# Designing a minibinder for deoxyuridine 5'-triphosphate nucleotidohydrolase

The target is deoxyuridine 5'-triphosphate nucleotidohydrolase from Desulfotalea psychrophila.

Target sequence: MEKKVEFLWLEGRETETLSLPAYETEGAAGMDVAACLDADCTIEPGDIVLIPTGFALAIPTGYEIQVRPRSGLAIKHGLTVVNAPGTIDADYRGEVGVGLINLGRQAVTIHHGDRIAQLVLAPVLQARWTVVTELEATERGAGGFGHTGV

Starting binder sequence: RDPDTEEVLVIVLDDGRLRLARLRVPRLAAGQNARFRAELDGRPVELTALRNRDRYYAIMARPIPSH

This is the structural model for those sequences.
């Protein structure tokens, strides 16, 4: 279903012209996020730049927000999120930023309001290991690693 | 002082996490980005800074091959 996430626009004239990220369709997994810039930013081939978004979040405990590339930017311009999928942890309160890398052969200019990444809210669990000496075989894994020893 | 740099709080993406660090950064025009050297937690790093309004945003620079 939906999960409440507190959203804070940081002060600045630029944030006043941006729309809240929103799901485009009822079944969408993520929301596009826009760059919040006071001037165009050019990213040369091979360069990595952290692009601000103008907002901060309070993500509920047990969740993260992943920062994923937009397919259009990646395919058409070679511009992707350098640490994809990025993670915004539940306790981070600073401005959200998107690390973009230009893997293409031409400079790419980012304008204020350009949609630069996709945000996905996802539940997270912490694993607790139970160490065993063998694993039970499954129908799908019918190879039987249970007695090979490692 | 060095008129080509300033010491400011910078939003840094370091090891996949955003944080604040006080760094001496090159003085940039709005929208300009540039590489610079800094020290984070005692380790020397090369970063790319972006100037946006009165703030700087930095991320690890992609290594430039020798030569």
């Amino acid at each position: 279903m939906e999960k409440k996430v507190e959203f804070l626009w940081l002060e600045g004239r630029e944030t006043e012209t941006l729309s809240l990220p929103a799901y485009e369709t009822e079944g969408a997994a993520g929301m596009d996020v826009a760059a919040c810039l006071d001037a165009d930013c050019t990213i040369e081939p091979g360069d990595i730049v952290l692009i601000p978004t103008g907002f901060a979040l309070a993500i509920p405990t047990g969740y993260e927000i992943q920062v994923r590339p937009r397919s259009g930017l990646a395919i058409k311009h070679g511009l992707t999120v350098v640490n994809a999928p990025g993670t915004i942890d539940a306790d981070y309160r600073g401005e959200v930023g998107v690390g973009l890398i230009n893997l293409g052969r031409q400079a790419v200019t980012i304008h204020h309001g350009d949609r630069i990444a996709q945000l996905v809210l996802a539940p997270v669990l912490q694993a607790r290991w139970t160490v065993v000496t063998e694993l039970e075989a499954t129908e799908r894994g019918a190879g039987g690693f249970g007695h090979t020893g490692v | 002082r060095d008129p080509d740099t300033e010491e400011v709080l910078v939003i840094v993406l370091d090891d996949g996490r955003l944080r604040l660090a006080r760094l001496r950064v090159p003085r940039l025009a709005a929208g300009q980005n540039a590489r610079f050297r800094a020290e984070l937690d005692g380790r020397p790093v090369e970063l790319t800074a972006l100037r946006n309004r009165d703030r700087y945003y930095a991320i690890m620079a992609r290594p430039i091959p020798s030569h």

All structures and binding effects described here are predicted by computation, not measured.

## The binder's sheet and its loops

In what direction, if any, would Leu18→Gln/Pro44→Asp/Asp54→Gly in the binder move binding?

Result: Upward, by prediction, and this variant becomes the parent sequence, the base for further substitutions. Binder Leu18 lies against target Leu50, Tyr92 and Val96, whereas Gln18 rests on Tyr92 and Gly97, hydrogen bonding to the tyrosine and the glycine backbone. An amide may suit this partly polar patch, although its effect is not isolated. Binder position 44 makes no lasting contact, and Gly54 only grazes target Asp38. Elsewhere, binder Arg35 gains a salt bridge to target Asp47, and binder Arg53 switches its bridge from target Glu14 to Glu95.

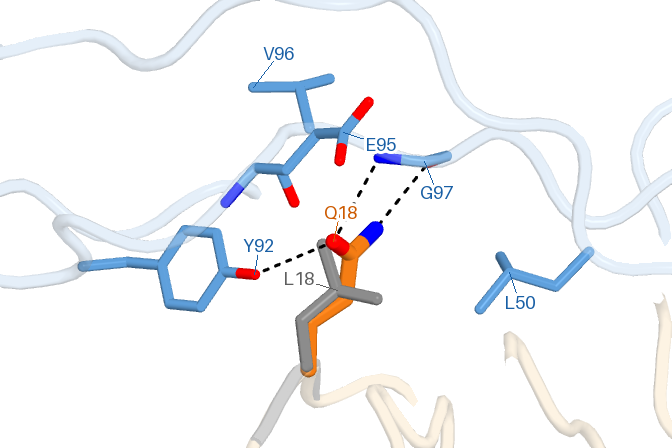
Leu18→Gln is shown with the old side chain gray, the new one orange, and target residues including Leu50, Tyr92 and Gly97 blue. Dashes in these pictures mark polar contacts in a single prediction; the discussion ignores those that don't recur across predictions.

If we introduce Leu47→Ala/Tyr57→Thr/Ile59→Ala, should we expect the binder to improve?

Result: No, expect no meaningful change, so the parent sequence stays. Binder Thr57 gives up tyrosine's hydrogen bond to target Glu95 but makes one to the backbone of target Leu50. Binder Ala59 still meets target Ile48, Val49 and Leu50, and binder position 47 has no stable contact either way. Binder Ile11 gains packing while Gln18 loses its bond to target Tyr92, so gains and losses may cancel.

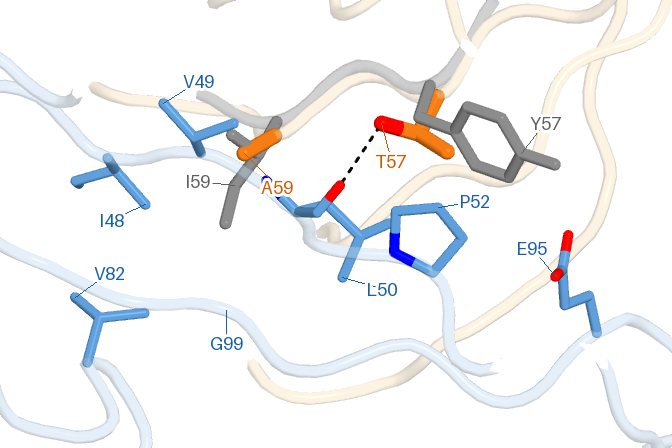
Tyr57→Thr/Ile59→Ala is shown near target Ile48, Leu50, Pro52 and Glu95.

What does Asp15→Ala/Ala30→Pro do to binding?

Result: It weakens predicted binding and is not kept. Binder position 15 has no persistent target partner before or after, and Pro30, like alanine, only brushes target Asp38 and Ala39. Binder Gln18 loses its packing against target Gly97, but other contacts appear, so the interface offers no clear explanation.

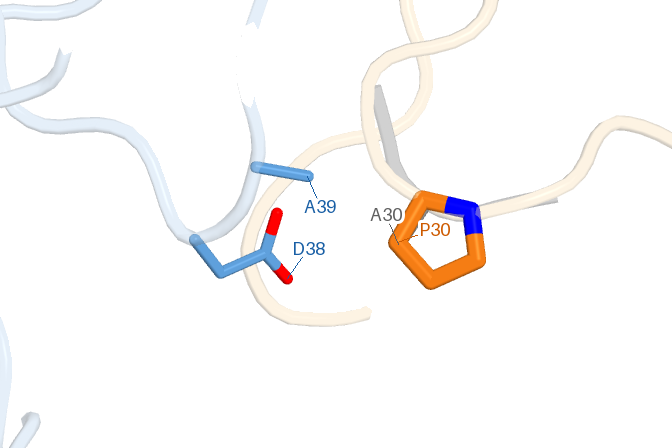
Ala30→Pro is shown beside target Asp38 and Ala39.

Suppose someone swaps in Ala30→Tyr/Arg35→Ile/Leu50→Tyr. Would that be an upgrade for binding?

Result: No, a large predicted downgrade, and the variant cannot be placed reliably on the target. In the parent sequence, binder Leu50 nestles against target Cys41 and Val49, and binder Arg35 pairs with target Asp47. Isoleucine cannot form that salt bridge, and either tyrosine might crowd the interface, but the cause is unresolved.

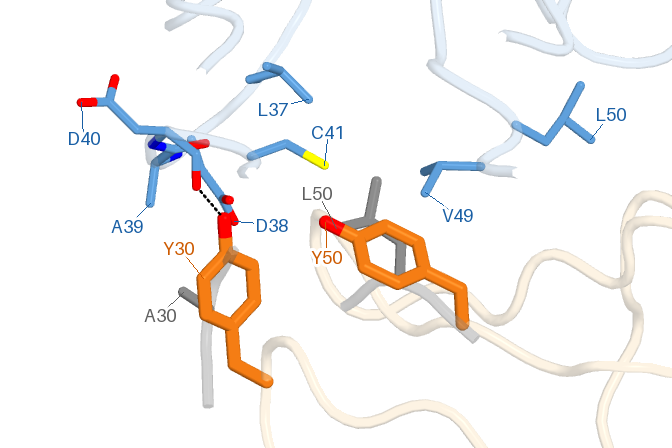
Ala30→Tyr/Leu50→Tyr is shown with target Asp38, Ala39, Cys41 and Val49.

What verdict would you give Ala30→Pro/Tyr57→Thr/Ile59→Ala for binding the target?

Result: Favourable; computed binding goes up, and this becomes the parent sequence. Binder Thr57 again trades a bond to target Glu95 for one to the Leu50 backbone, keeping contact with Leu50 and Pro52. Binder Ala59 now meets only target Ile48, and binder Pro30 remains peripheral. Binder Ile11 settles against target Leu50 and Glu95, and binder Gly16 gains a backbone hydrogen bond with target Thr87.

Each substitution has already appeared in a variant that brought no gain. Their value therefore seems to depend on their companions, and Leu47→Ala or Asp15→Ala may have masked a benefit.

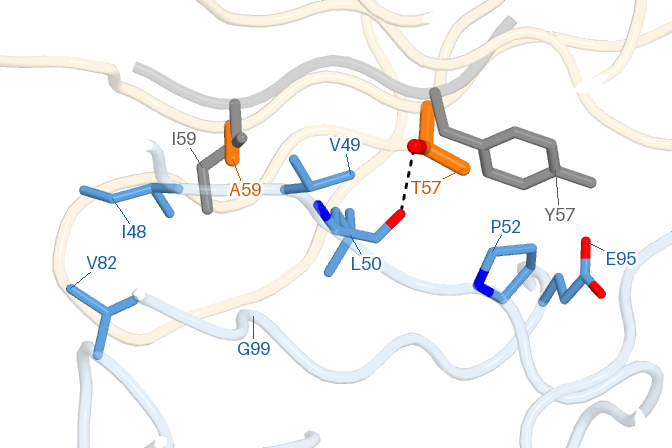
Tyr57→Thr/Ile59→Ala is shown alongside target Ile48, Val49, Leu50 and Pro52.

## Around target Thr42, Asp47 and Glu95

Is the Ile11→Leu/Arg35→Val/Met60→Asp variant predicted to strengthen or weaken binding?

Result: Predicted to weaken it. Binder Leu11 keeps isoleucine's contacts with target Leu50 and Glu95, but binder Val35 loses the salt bridge to target Asp47. Binder Asp60 puts a charge near nonpolar target Ile48, which it hardly touches, and the backbone bond to target Thr87 disappears. The missing charge pair is one plausible cause.

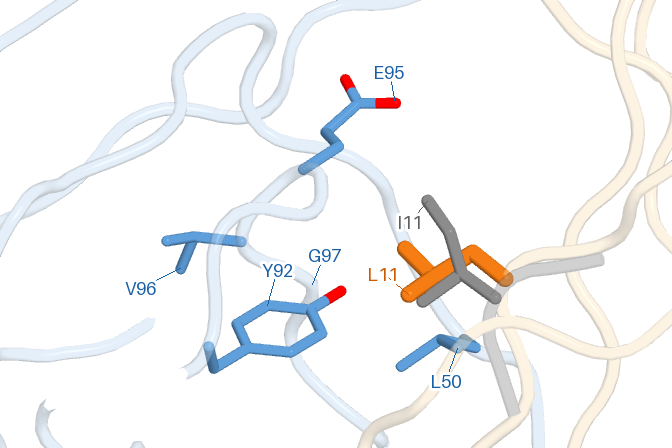
Ile11→Leu is shown near target Leu50, Tyr92 and Glu95.

In what direction, if any, would Asn33→Ala/Met60→Glu move binding?

Result: Downward, in the model. Binder Asn33 hydrogen bonds to the backbone of target Thr42, which alanine's methyl group cannot do. Binder Glu60, like methionine, only skims target Ile48. The lost bond may matter, although this variant shares both an acidic position 60 and the loss of the target Thr87 bond with the previous one.

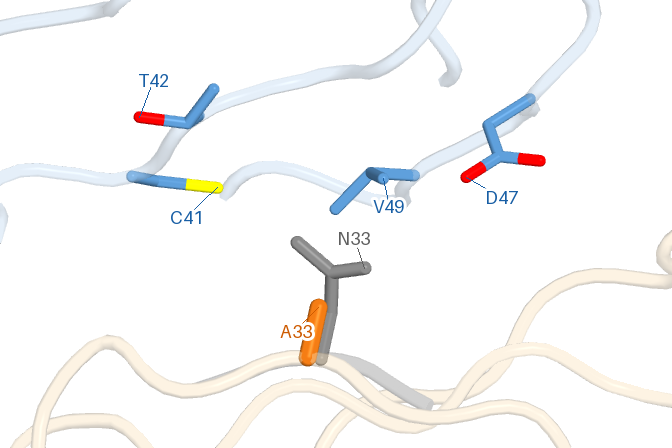
Asn33→Ala is shown with target Cys41, Thr42 and Val49.

If we introduce Gly31→Val/Arg35→Tyr/Ala58→Ile, should we expect improvement?

Result: No, expect a steep decline. Binder Tyr35 touches and hydrogen bonds to target Asp47 but lacks arginine's charge. Binder Val31 loses glycine's light contact with target residues Asp38 to Cys41, while binder position 58 stays marginal. Binder Asn52 and Arg53 also lose packing along target Cys36 to Asp38, suggesting that added bulk disturbs the fit there.

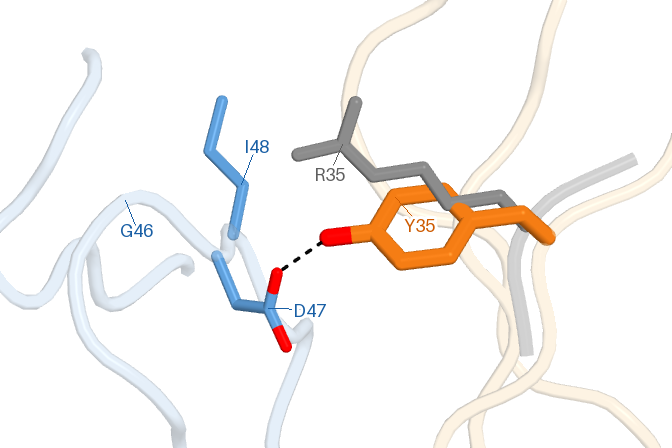
Arg35→Tyr is shown beside target Gly46, Asp47 and Ile48.

What does Ile11→Lys/Thr57→Phe do to binding?

Result: It weakens modelled binding. Binder Lys11 stays against target Leu50 and exchanges contact with Glu95 for a hydrogen bond to Tyr92. Binder Phe57 covers target Leu50, Pro52 and Glu95 but has no hydroxyl for the Leu50 backbone. Bonds to the backbones of target Thr87 and Glu11 also go, and the new contacts apparently fail to compensate.

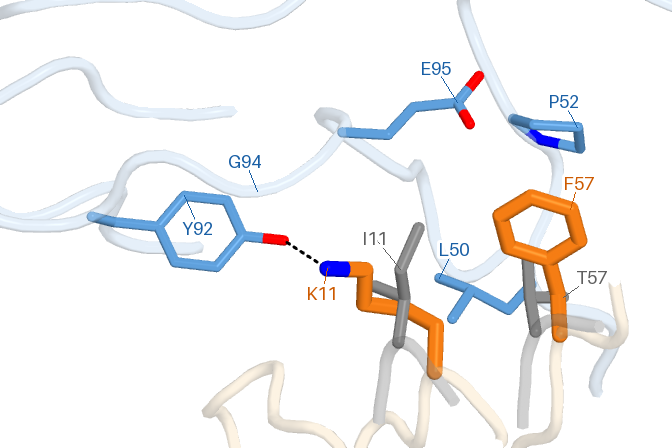
Ile11→Lys/Thr57→Phe is shown with target Leu50, Pro52, Tyr92 and Glu95.

Suppose someone swaps in Asn33→His/Thr57→His/Ala59→Ile. Would that be an upgrade?

Result: No, a large downgrade is predicted. Binder His33 preserves the bond to target Thr42 and adds contact with Val49, while binder Ile59 regains target Val49 and Leu50. However, binder His57 loses the bond to the target Leu50 backbone, and binder Ile11 loses its packing. Larger side chains may hold the sheet away from the target even while making contacts of their own.

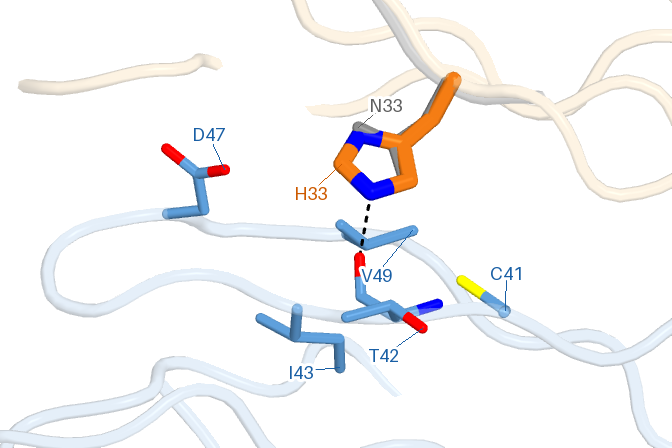
Asn33→His is shown near target Cys41, Thr42 and Val49.

## The target's Cys36 to Asp38 loop

What verdict would you give Asn52→Arg/Met60→His?

Result: Strongly unfavourable; predicted binding falls sharply, and no trustworthy bound structure emerges. In the parent sequence, which stays unchanged, binder Asn52 hydrogen bonds to the backbones of target Cys36 and Asp38 and lies against Leu37 and Pro52. A long, charged arginine probably cannot reproduce that compact fit, though binder His60 could also contribute.

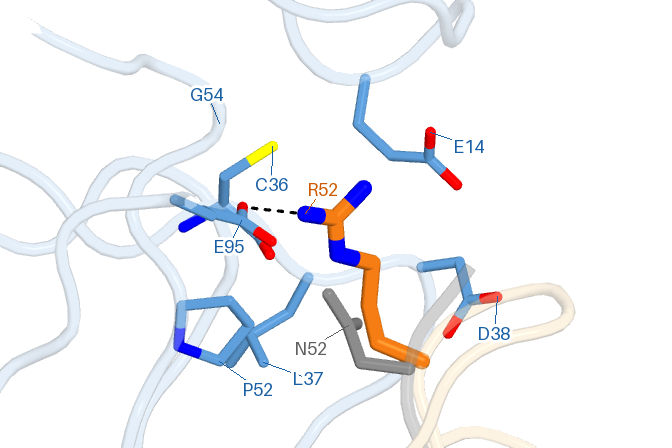
Asn52→Arg is shown with target Cys36, Leu37, Asp38 and Pro52.

## The patch at target Leu50, Tyr92 and Glu95

Is the Ile11→Thr/Met60→Ile variant predicted to strengthen or weaken binding?

Result: Predicted to strengthen it slightly, making it the parent sequence. Binder Thr11 keeps contact with target Leu50 and replaces packing against Glu95 with a hydrogen bond to Tyr92. Its methyl and hydroxyl groups may suit this mixed surface. Binder Ile60 only grazes target Ile48, as methionine does, but may share in the gain.

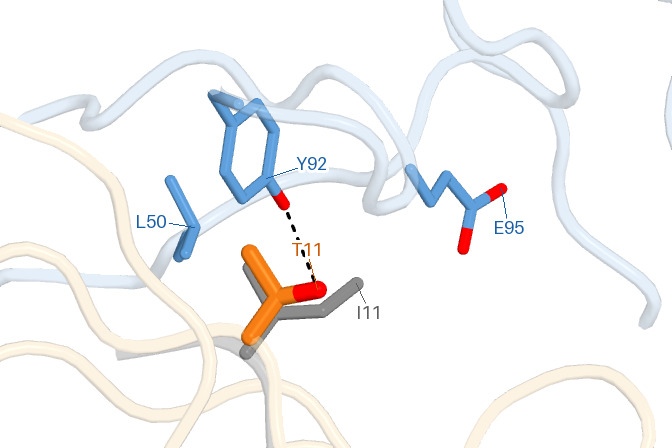
Ile11→Thr is shown beside target Leu50, Tyr92 and Glu95.

In what direction, if any, would Thr11→His/Asp15→Asn move binding?

Result: Upward, as computed, and both substitutions enter the parent sequence. Binder His11 retains threonine's interactions, adds packing against target Glu95 and hydrogen bonds to that residue's backbone. A flat ring with two nitrogens plausibly serves both packing and bonding here. Binder Asn15 loses a faint contact with target Asn83, though removing the negative charge could help independently.

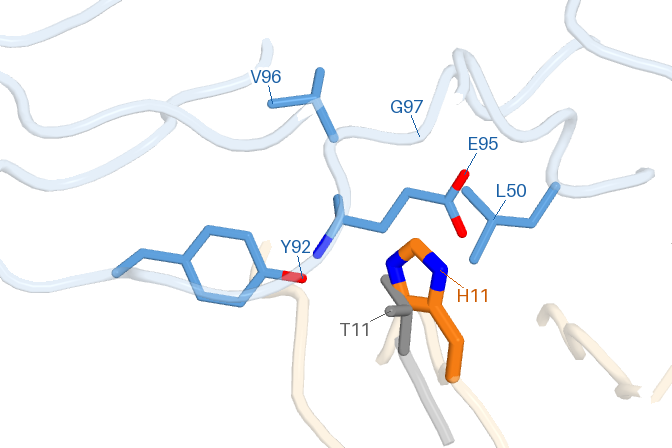
Thr11→His is shown among target Leu50, Tyr92, Glu95 and Gly97.

If we introduce His11→Glu/Thr57→Tyr, should we expect the binder to improve?

Result: No, expect a decline. Binder Glu11 loses histidine's hydrogen bonds and scarcely reaches the patch, perhaps repelled by target Glu95. Binder Tyr57 bonds to that glutamate instead of the target Leu50 backbone. Although binder Gln18 gains contacts, binder Arg17 and Arg53 lose their salt bridges to target Asp89 and Glu14, respectively.

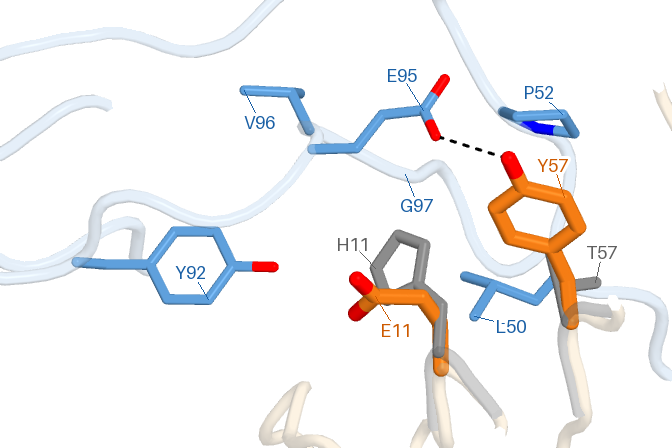
His11→Glu/Thr57→Tyr is shown near target Leu50, Pro52, Tyr92 and Glu95.

## The whole interface

The best design, predicted to bind far better than the start, carries Ile11→His/Asp15→Asn/Leu18→Gln/Ala30→Pro/Pro44→Asp/Asp54→Gly/Tyr57→Thr/Ile59→Ala/Met60→Ile. Its interface is modelled with confidence.

Final binder sequence: RDPDTEEVLVHVLDNGRQRLARLRVPRLAPGQNARFRAELDGRDVELTALRNRGRYTAAIARPIPSH

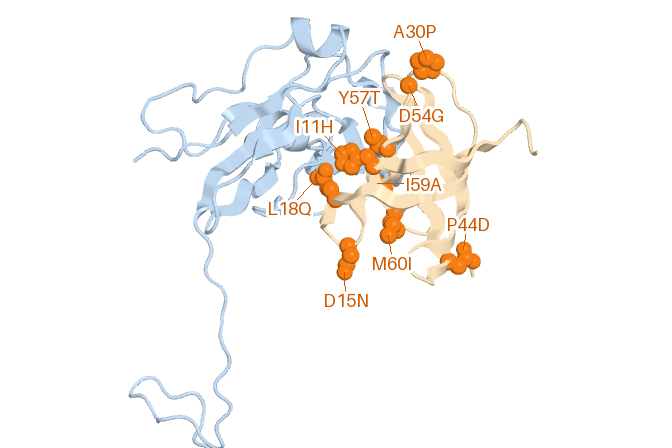
The final complex is shown with the target pale blue, the binder pale orange, and side chains that differ from the start as orange spheres.

The predictions favour a sheet whose polar side chains hydrogen bond to the target's backbone. Binder His11 reaches target Glu95 this way, as Gln18 does Gly97, Asn33 does Thr42, Thr48 does Ile48, Asn52 does Cys36 and Asp38, and Thr57 does Leu50. Binder Leu13, Leu50 and Ala59 supply nonpolar contact along target Ile48 to Leu50, while binder Arg17, Arg35 and Arg53 pair with the target's acidic side chains.

Because substitutions come in groups, individual preferences remain inferences. On the binder, the predictions favour histidine at 11, a compact amide at 33 and 52, positive charge at 35, and threonine at 57 alongside a small residue at 59. They argue against acidic residues at 11 or 60, rings at 57, and extra bulk at 31, 50 or 52.